# Side-chain swaps in a minibinder against a bacterial aspartyl protease

This site on a bacterial aspartyl protease posed a problem of mixed chemistry. Acidic and basic side chains lay close together on its helices, beside a loop bearing methionine, leucine and proline. A binder had to meet a nonpolar patch and charges of both signs within a small area.

Target sequence: MGRVVTEATIENLKDLWDAERGMLPPEKVRRITVPDALVDTGATLLSLPTRLIRQLGLSPRRTRKVISSTGVAEATVYEAVRLTIQDRDCTTDVMEVPDDVPVLIGQLPLENLDLVVDLRARRLTGNPAHGGEQVFELY

Starting binder, 64 residues: DFDFDRFLRLFKRYMRRKYGDDYYDRYGDYFDADDFLDEEAFYRRYRGFRDDREFRRIFREAFR

Predicted structure:
């Protein structure tokens, strides 16, 4: 199956709050735009390499033990960020990955943005069940 | 002239009192020395502090 990539913008949520209150100029909000974030439906969370977590100034929240092909390891979950793809945004937690792993867009961010993979076009599209609009089911 | 080190000492005390210790650590990275060249310009960029009486006092104490 071919790779699906997307542009994604990631912003420090606390910086956004401070900017809204006028306690930080909007241009100082820590943000990154990744031109080729990898869509990986096998991943659960948004994953960022350590260098981008540090660039965004994120604080760790929890450490989780994970099982990898090389044995038991630890993975750190960081505070939530604002994630924007195709002019849709959500707040989502961040999992740390090694610096040689690309930014991964996992299943939870896709659901929060109401985006689905269009396998034929090899891109993200709006959810056809919702007419392509960002909608969340209440009940 | 603006004494940036004096400002940071006064600001650290103020923010710790108002918001707790962890909040100041974030703000340590927000300010550049150039932000304090002109008081009017500072408050245009950091507008949330404009009506904060204690912050304004701290700014004036350090600006001299």
């Amino acid at each position: 199956m071919g790779r699906v990539v997307t542009e994604a913008t990631i912003e420090n949520l606390k910086d956004l709050w401070d900017a809204e209150r006028g306690m930080l100029p909007p241009e100082k909000v820590r943000r990154i735009t990744v031109p080729d974030a990898l869509v990986d439906t096998g991943a659960t969370l948004l994953s960022l390499p350590t260098r981008l977590i540090r660039q965004l100034g994120l604080s760790p929240r929890r450490t989780r033990k994970v099982i990898s092909s090389t044995g038991v390891a630890e993975a750190t979950v960081y505070e939530a960020v604002r994630l924007t793809i195709q002019d849709r945004d959500c707040t989502t937690d961040v999992m740390e990955v090694p610096d040689d792993v690309p930014v991964l867009i996992g299943q939870l961010p896709l659901e929060n943005l109401d985006l689905v993979v269009d396998l034929r076009a090899r891109r993200l599209t709006g959810n056809p069940a919702h007419g392509g609009e960002q909608v969340f089911e209440l009940y | 002239d603006f004494d940036f080190d004096r400002f940071l000492r006064l600001f650290k005390r103020y923010m710790r009192r108002k918001y707790g210790d962890d909040y100041y650590d974030r703000y340590g990275d927000y300010f550049d020395a150039d932000d304090f060249l002109d008081e009017e310009a500072f408050y245009r960029r950091y507008r949330g502090f404009r009506d904060d009486r204690e912050f304004r006092r701290i700014f004036r104490e350090a600006f001299r």

All structures and binding outcomes here were computed predictions, and none was measured experimentally.

At the start, binder Y27, Y30, R45, Y46 and F49 lay against target M23, L24 and P25, while binder D32 and D35 paired with target K28. Each candidate was made from the best design so far, called the reference, and compared with it.

## R47T

Carrying R47T, the binder was predicted to bind more strongly than the reference. The loop arginine had rested on target G22 and hydrogen-bonded to the backbone of target E20. Threonine kept only the main-chain hydrogen bond to G22, which suggested that the long side chain was dispensable, though the contacts did not explain the gain. The swap was kept.

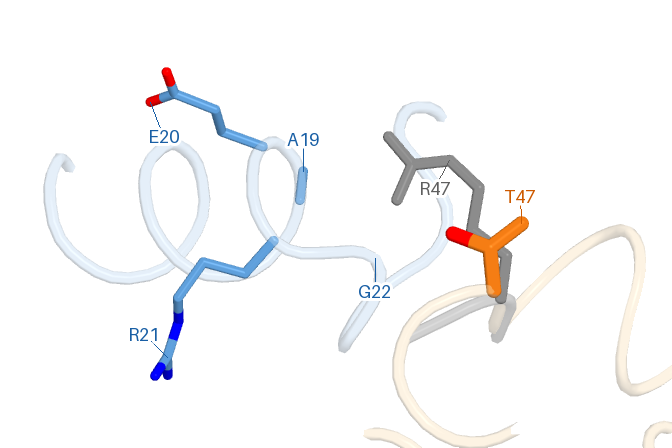
R47T beside target A19, E20, R21 and G22, with the old side chain in gray, the new one in orange and target residues in blue. These views use one predicted model apiece and draw its polar contacts as dashes; the description keeps to bonds found in a majority of the models.

## Y27L

The computed expectation was that Y27L weakened binding. In helix 2, the tyrosine had touched target D18 and M23 and hydrogen-bonded to target D18 and R21. The candidate could not be placed reliably, perhaps because leucine lacked both the ring and the hydroxyl. Y27 stayed.

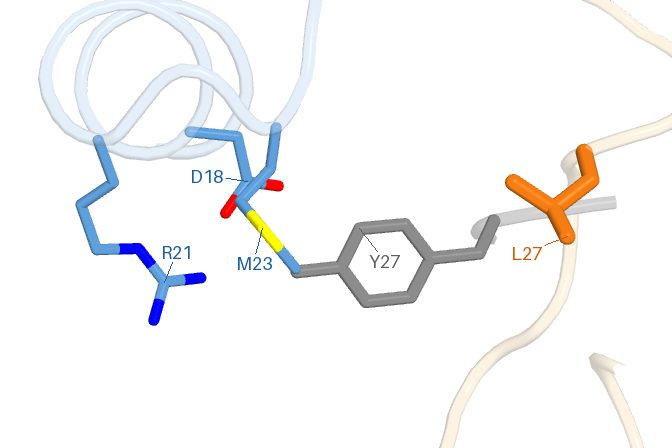
Y27L laid onto the reference pose, near target D18, R21 and M23.

## Y46M

When Y46M was introduced, predicted binding declined sharply. This loop tyrosine had covered target L24 and P25 and hydrogen-bonded to target K28. No dependable pose emerged with methionine, which was presumably a poor substitute for a flat ring with a polar tip. The swap was dropped.

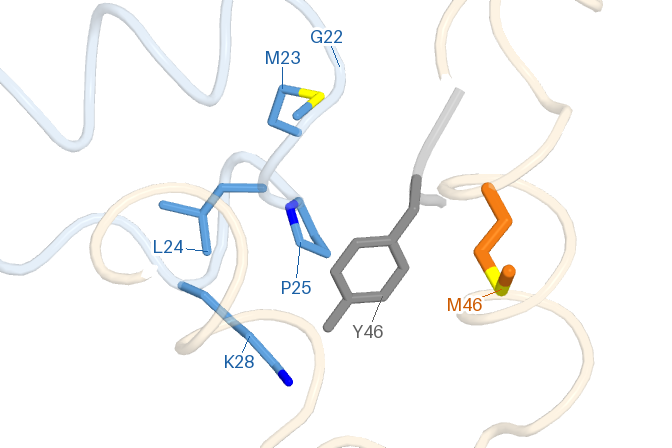
Y46M overlaid on the reference pose, with target M23, L24, P25 and K28.

## Y30R

With Y30R, the binder formed a stronger modelled interaction than the reference did. The helix 2 tyrosine had hydrogen-bonded to target D15 and D18. Arginine gave up D18 but formed a salt bridge with D15, kept the contacts with target L24 and K28, and added a hydrogen bond to the K28 backbone. Binder Y27 and Y46 also gained contacts with target M23. Together these gains apparently outweighed lying against the target's own R30, a like charge. The candidate became the reference.

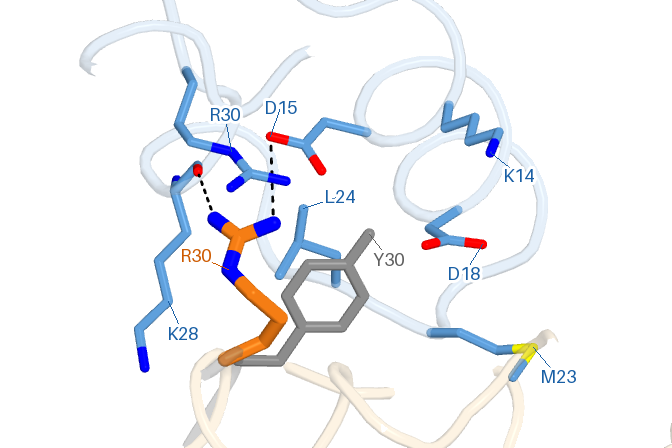
Y30R among target D15, D18, L24, K28 and R30.

## R13D

The prediction was that R13D greatly weakened binding. This helix 1 arginine had made no lasting contact with the target, so contacts could not explain why the candidate lacked a reliable pose. Reversing the charge may have disturbed the binder itself. R13 was retained.

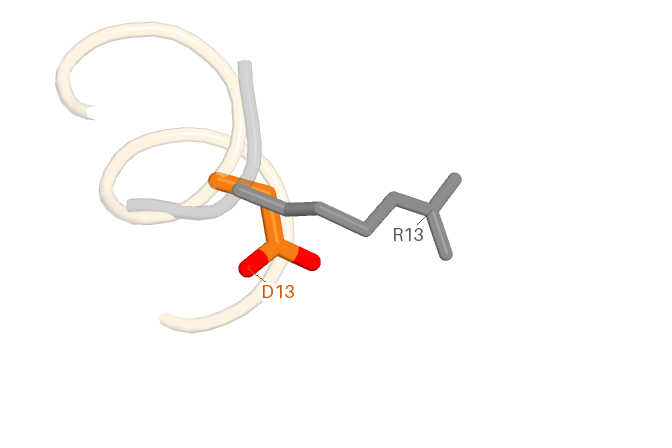
R13D laid onto the reference pose, with no target residue close enough to draw.

## D35E

When D35E entered the reference, computed binding fell steeply. The helix 3 aspartate had formed a salt bridge with target K28. Glutamate preserved the charge, yet left the pose uncertain, so its extra methylene may have fitted poorly in this background. The candidate was set aside.

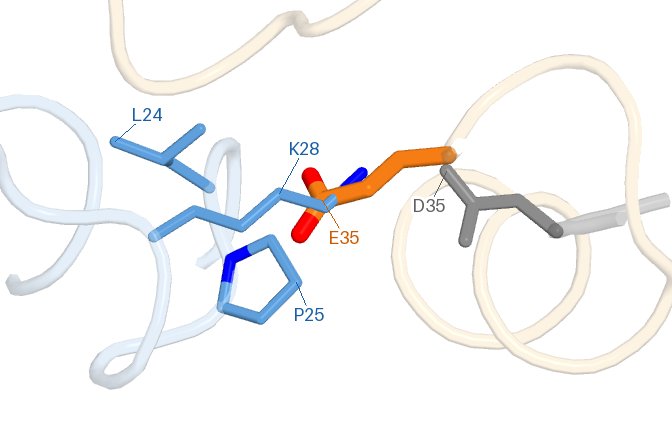
D35E overlaid on the reference pose, near target L24, P25 and K28.

## M15W/R26E/D35E/G48A

Carrying M15W/R26E/D35E/G48A, the binder was predicted to hold the target more tightly than the reference did. In helix 1, methionine had only grazed target M23, whereas the larger tryptophan lay against it. In helix 2, arginine had sat near the like charge of target K14, and glutamate instead formed salt bridges with target K14 and R30. Binder E35 kept the salt bridge to target K28. In the loop, A48 preserved the backbone bond to target G22 and added packing against G22 and M23.

Better packing and charge pairing were plausible causes, but no single swap could be credited. D35E, unfavorable alone, was at least tolerated in this company. All four were carried forward.

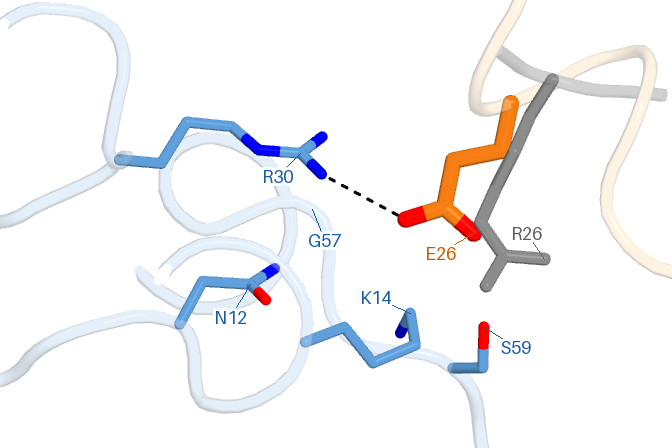
R26E with target N12, K14, R30, G57 and S59.

## D29Q

D29Q was expected to weaken binding severely. The helix 2 aspartate had no persistent partner on the target, and the glutamine candidate had no trustworthy pose. The contacts offered no explanation, although the lost charge might have mattered within the binder. D29 stayed.

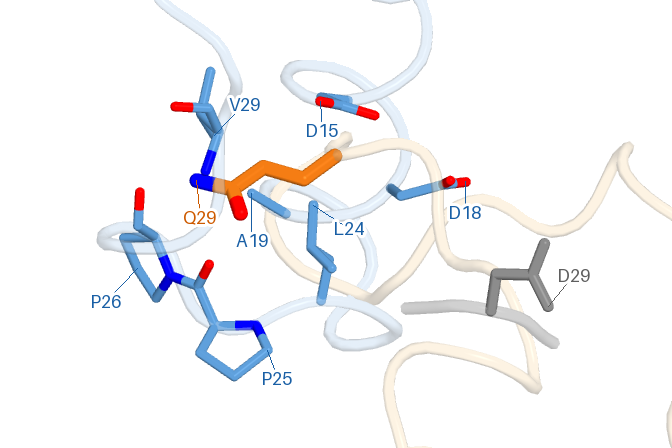
D29Q laid onto the reference pose, with target residues including D15, D18 and L24.

## Y19H/Y23F/R45M/A48G

When Y19H/Y23F/R45M/A48G was introduced, predicted binding dropped far below that of the reference. Binder Y19 in helix 1 had rested on target M23, and loop residue Y23 had brushed target K14. Binder R45 in helix 4 had lain on target P25 and paired with target E27, while A48 had touched target G22 and M23.

The swaps shrank a ring and removed a hydroxyl, a positive charge and a methyl group. With no reliable pose, and none of them tried alone, the loss could not be apportioned. None was kept.

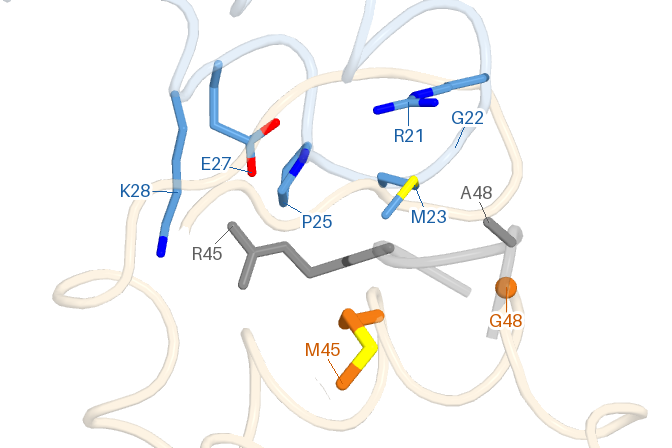
R45M and A48G overlaid on the reference pose, near target G22, M23, P25 and E27.

## R30E

With R30E, the modelled interaction was much weaker than the reference's. Binder R30 had paired with target D15 and hydrogen-bonded to the backbone of target K28. Glutamate could supply neither side-chain interaction and would probably repel D15, though the candidate gave no settled pose to inspect. Arginine remained.

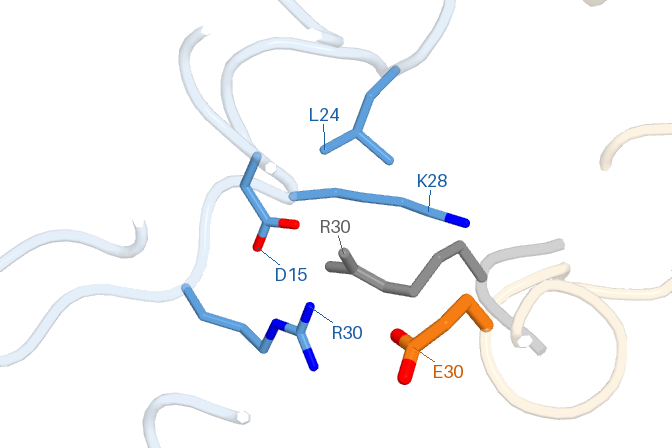
Binder R30E laid onto the reference pose, with target D15, L24, K28 and R30.

## T47Y

The prediction for T47Y was a large loss of binding. Threonine had contacted target G22 through its backbone alone, and the tyrosine candidate could not be positioned with confidence. Since the long arginine had also allowed that bond, a rigid ring in this loop seemed a likelier problem than length. T47 stayed.

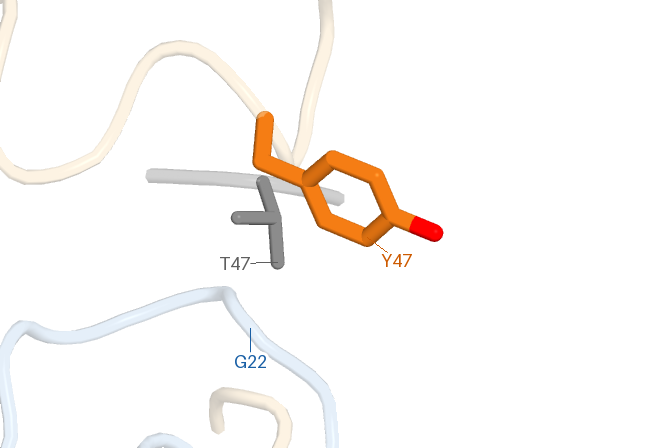
T47Y overlaid on the reference pose, beside target G22.

## E26D

When E26D was introduced, predicted binding held about steady. The shorter aspartate lost the salt bridges to target K14 and R30 and made no regular contact in their place. Those bridges therefore seemed to contribute little, as is common for ion pairs competing with water. The reference kept E26.

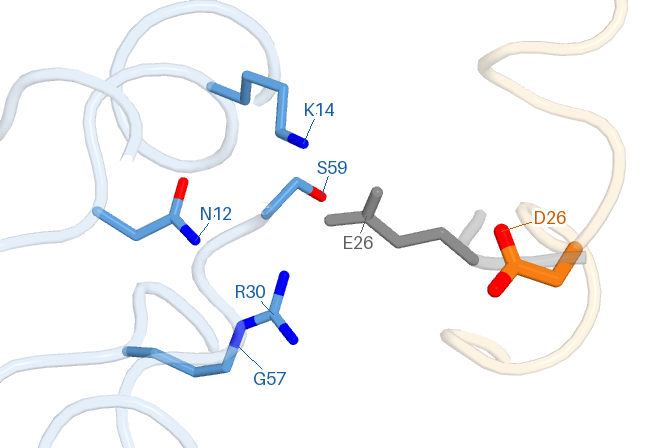
E26D with target residues including K14 and R30.

## R30H

Carrying R30H, the binder had a far weaker computed interaction than the reference. Histidine still touched target L24 and kept its main-chain bond to target K28. However, the salt bridge to target D15 and the side-chain bond to the K28 backbone disappeared, as did the pairing of binder E26 with target K14. A shorter, mostly neutral side chain apparently could not replace arginine, and the swap was dropped.

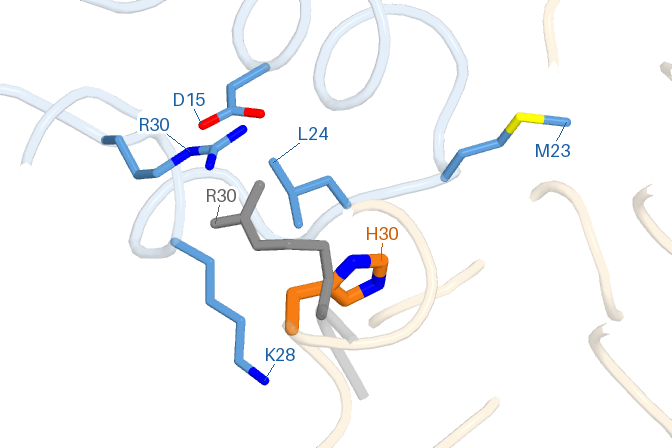
Binder R30H among target D15, M23, L24, K28 and R30.

## G28R

G28R was expected to strengthen binding. Neither glycine nor arginine at this helix 2 position contacted the target consistently, but binder Y23 now settled against target K14. The benefit was probably indirect, perhaps because replacing a flexible glycine steadied the helix. The candidate became the reference.

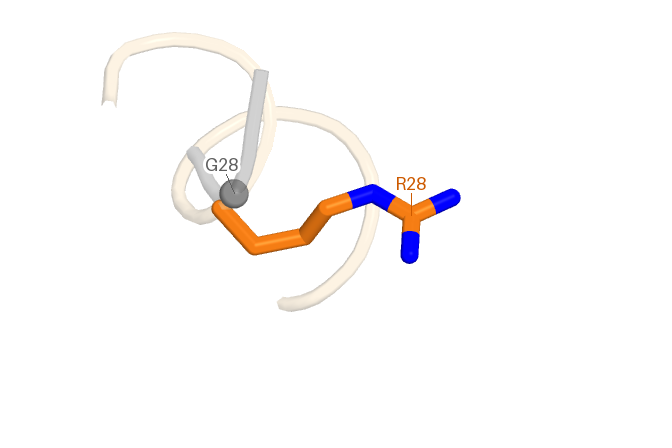
Binder G28R, with no target residue near enough to draw.

## Y46M in the G28R background

When Y46M was introduced into this reference, predicted binding again declined sharply. The tyrosine had by now spanned target M23, L24 and P25 while hydrogen-bonding to target K28. Methionine again left the pose unresolved, suggesting that gains elsewhere had not made the tyrosine dispensable. Y46 stayed.

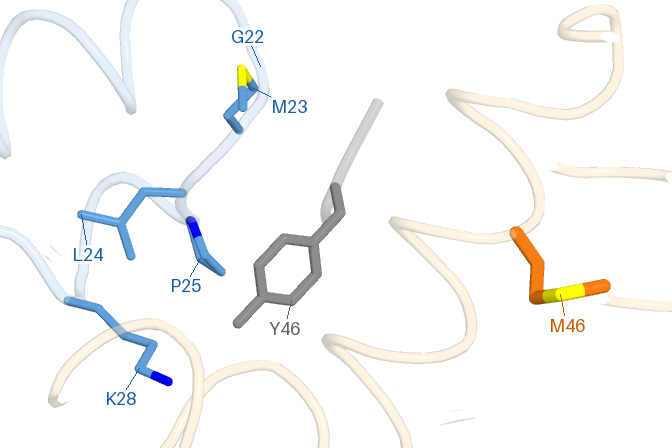
Y46M laid onto the reference pose, near target G22, M23, L24, P25 and K28.

## R30E in the G28R background

With R30E, the binder was once more predicted to bind far more weakly than the reference. Arginine had still linked target D15, L24 and K28, and glutamate yielded no credible pose. An acid might have seemed suited to the nearby target R30, but pairing with D15 appeared to matter more. The swap was dropped.

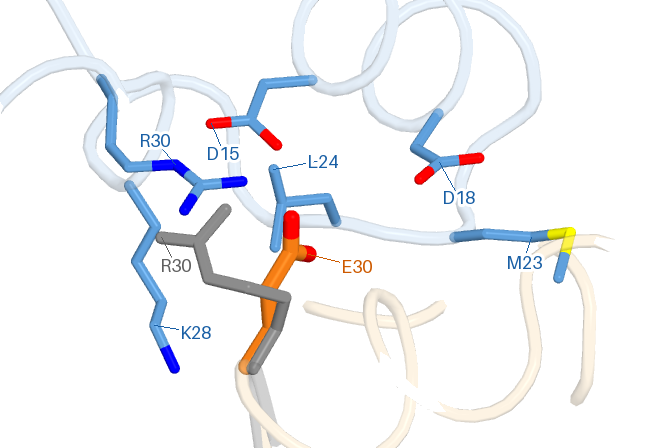
Binder R30E overlaid on the reference pose, with target D15, D18, L24, K28 and R30.

## M15W/R26E/G28R/Y30R/D35E/R47T/G48A

The best design overall combined these swaps. It had a confidently modelled interface and was predicted to bind far better than the start.

Final sequence: DFDFDRFLRLFKRYWRRKYGDDYYDEYRDRFDADEFLDEEAFYRRYTAFRDDREFRRIFREAFR

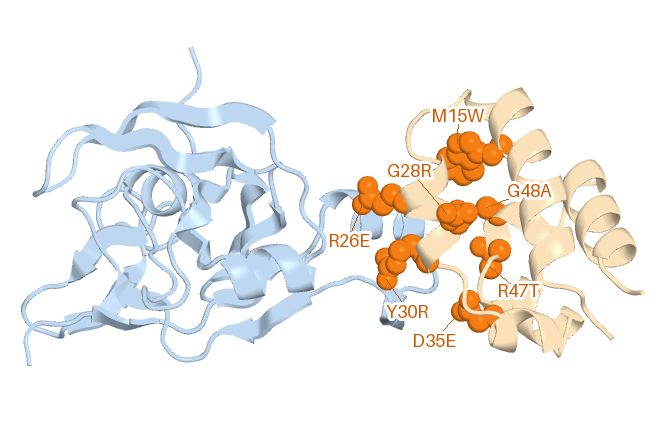
The whole final complex, with the target in pale blue, the binder in pale orange and side chains that differ from the start as orange spheres.

## What the predictions favored

The predictions favored aromatic cover over the target's nonpolar loop. Binder W15, Y19, Y27, Y46 and F49, together with the small A48, gathered around target M23. Tyrosine, offering both packing and hydrogen bonding, was preferred to leucine at binder position 27 and strongly preferred to methionine at 46. The backbones of binder T47 and A48 held target G22.

Around that patch, they favored arginine at binder position 30, reaching target D15 and the backbone of target K28. Binder acids at 32 and 35 paired with target K28, and binder R45 with target E27. Either acid served at binder position 26.

The changes to avoid in the binder were glutamate or histidine at 30, tyrosine at 47, and aliphatic replacements like those tried at 27 and 46. D35E fared well only alongside other swaps. Positions without steady target contacts also mattered, with the predictions favoring binder R13 over aspartate, D29 over glutamine and R28 over glycine.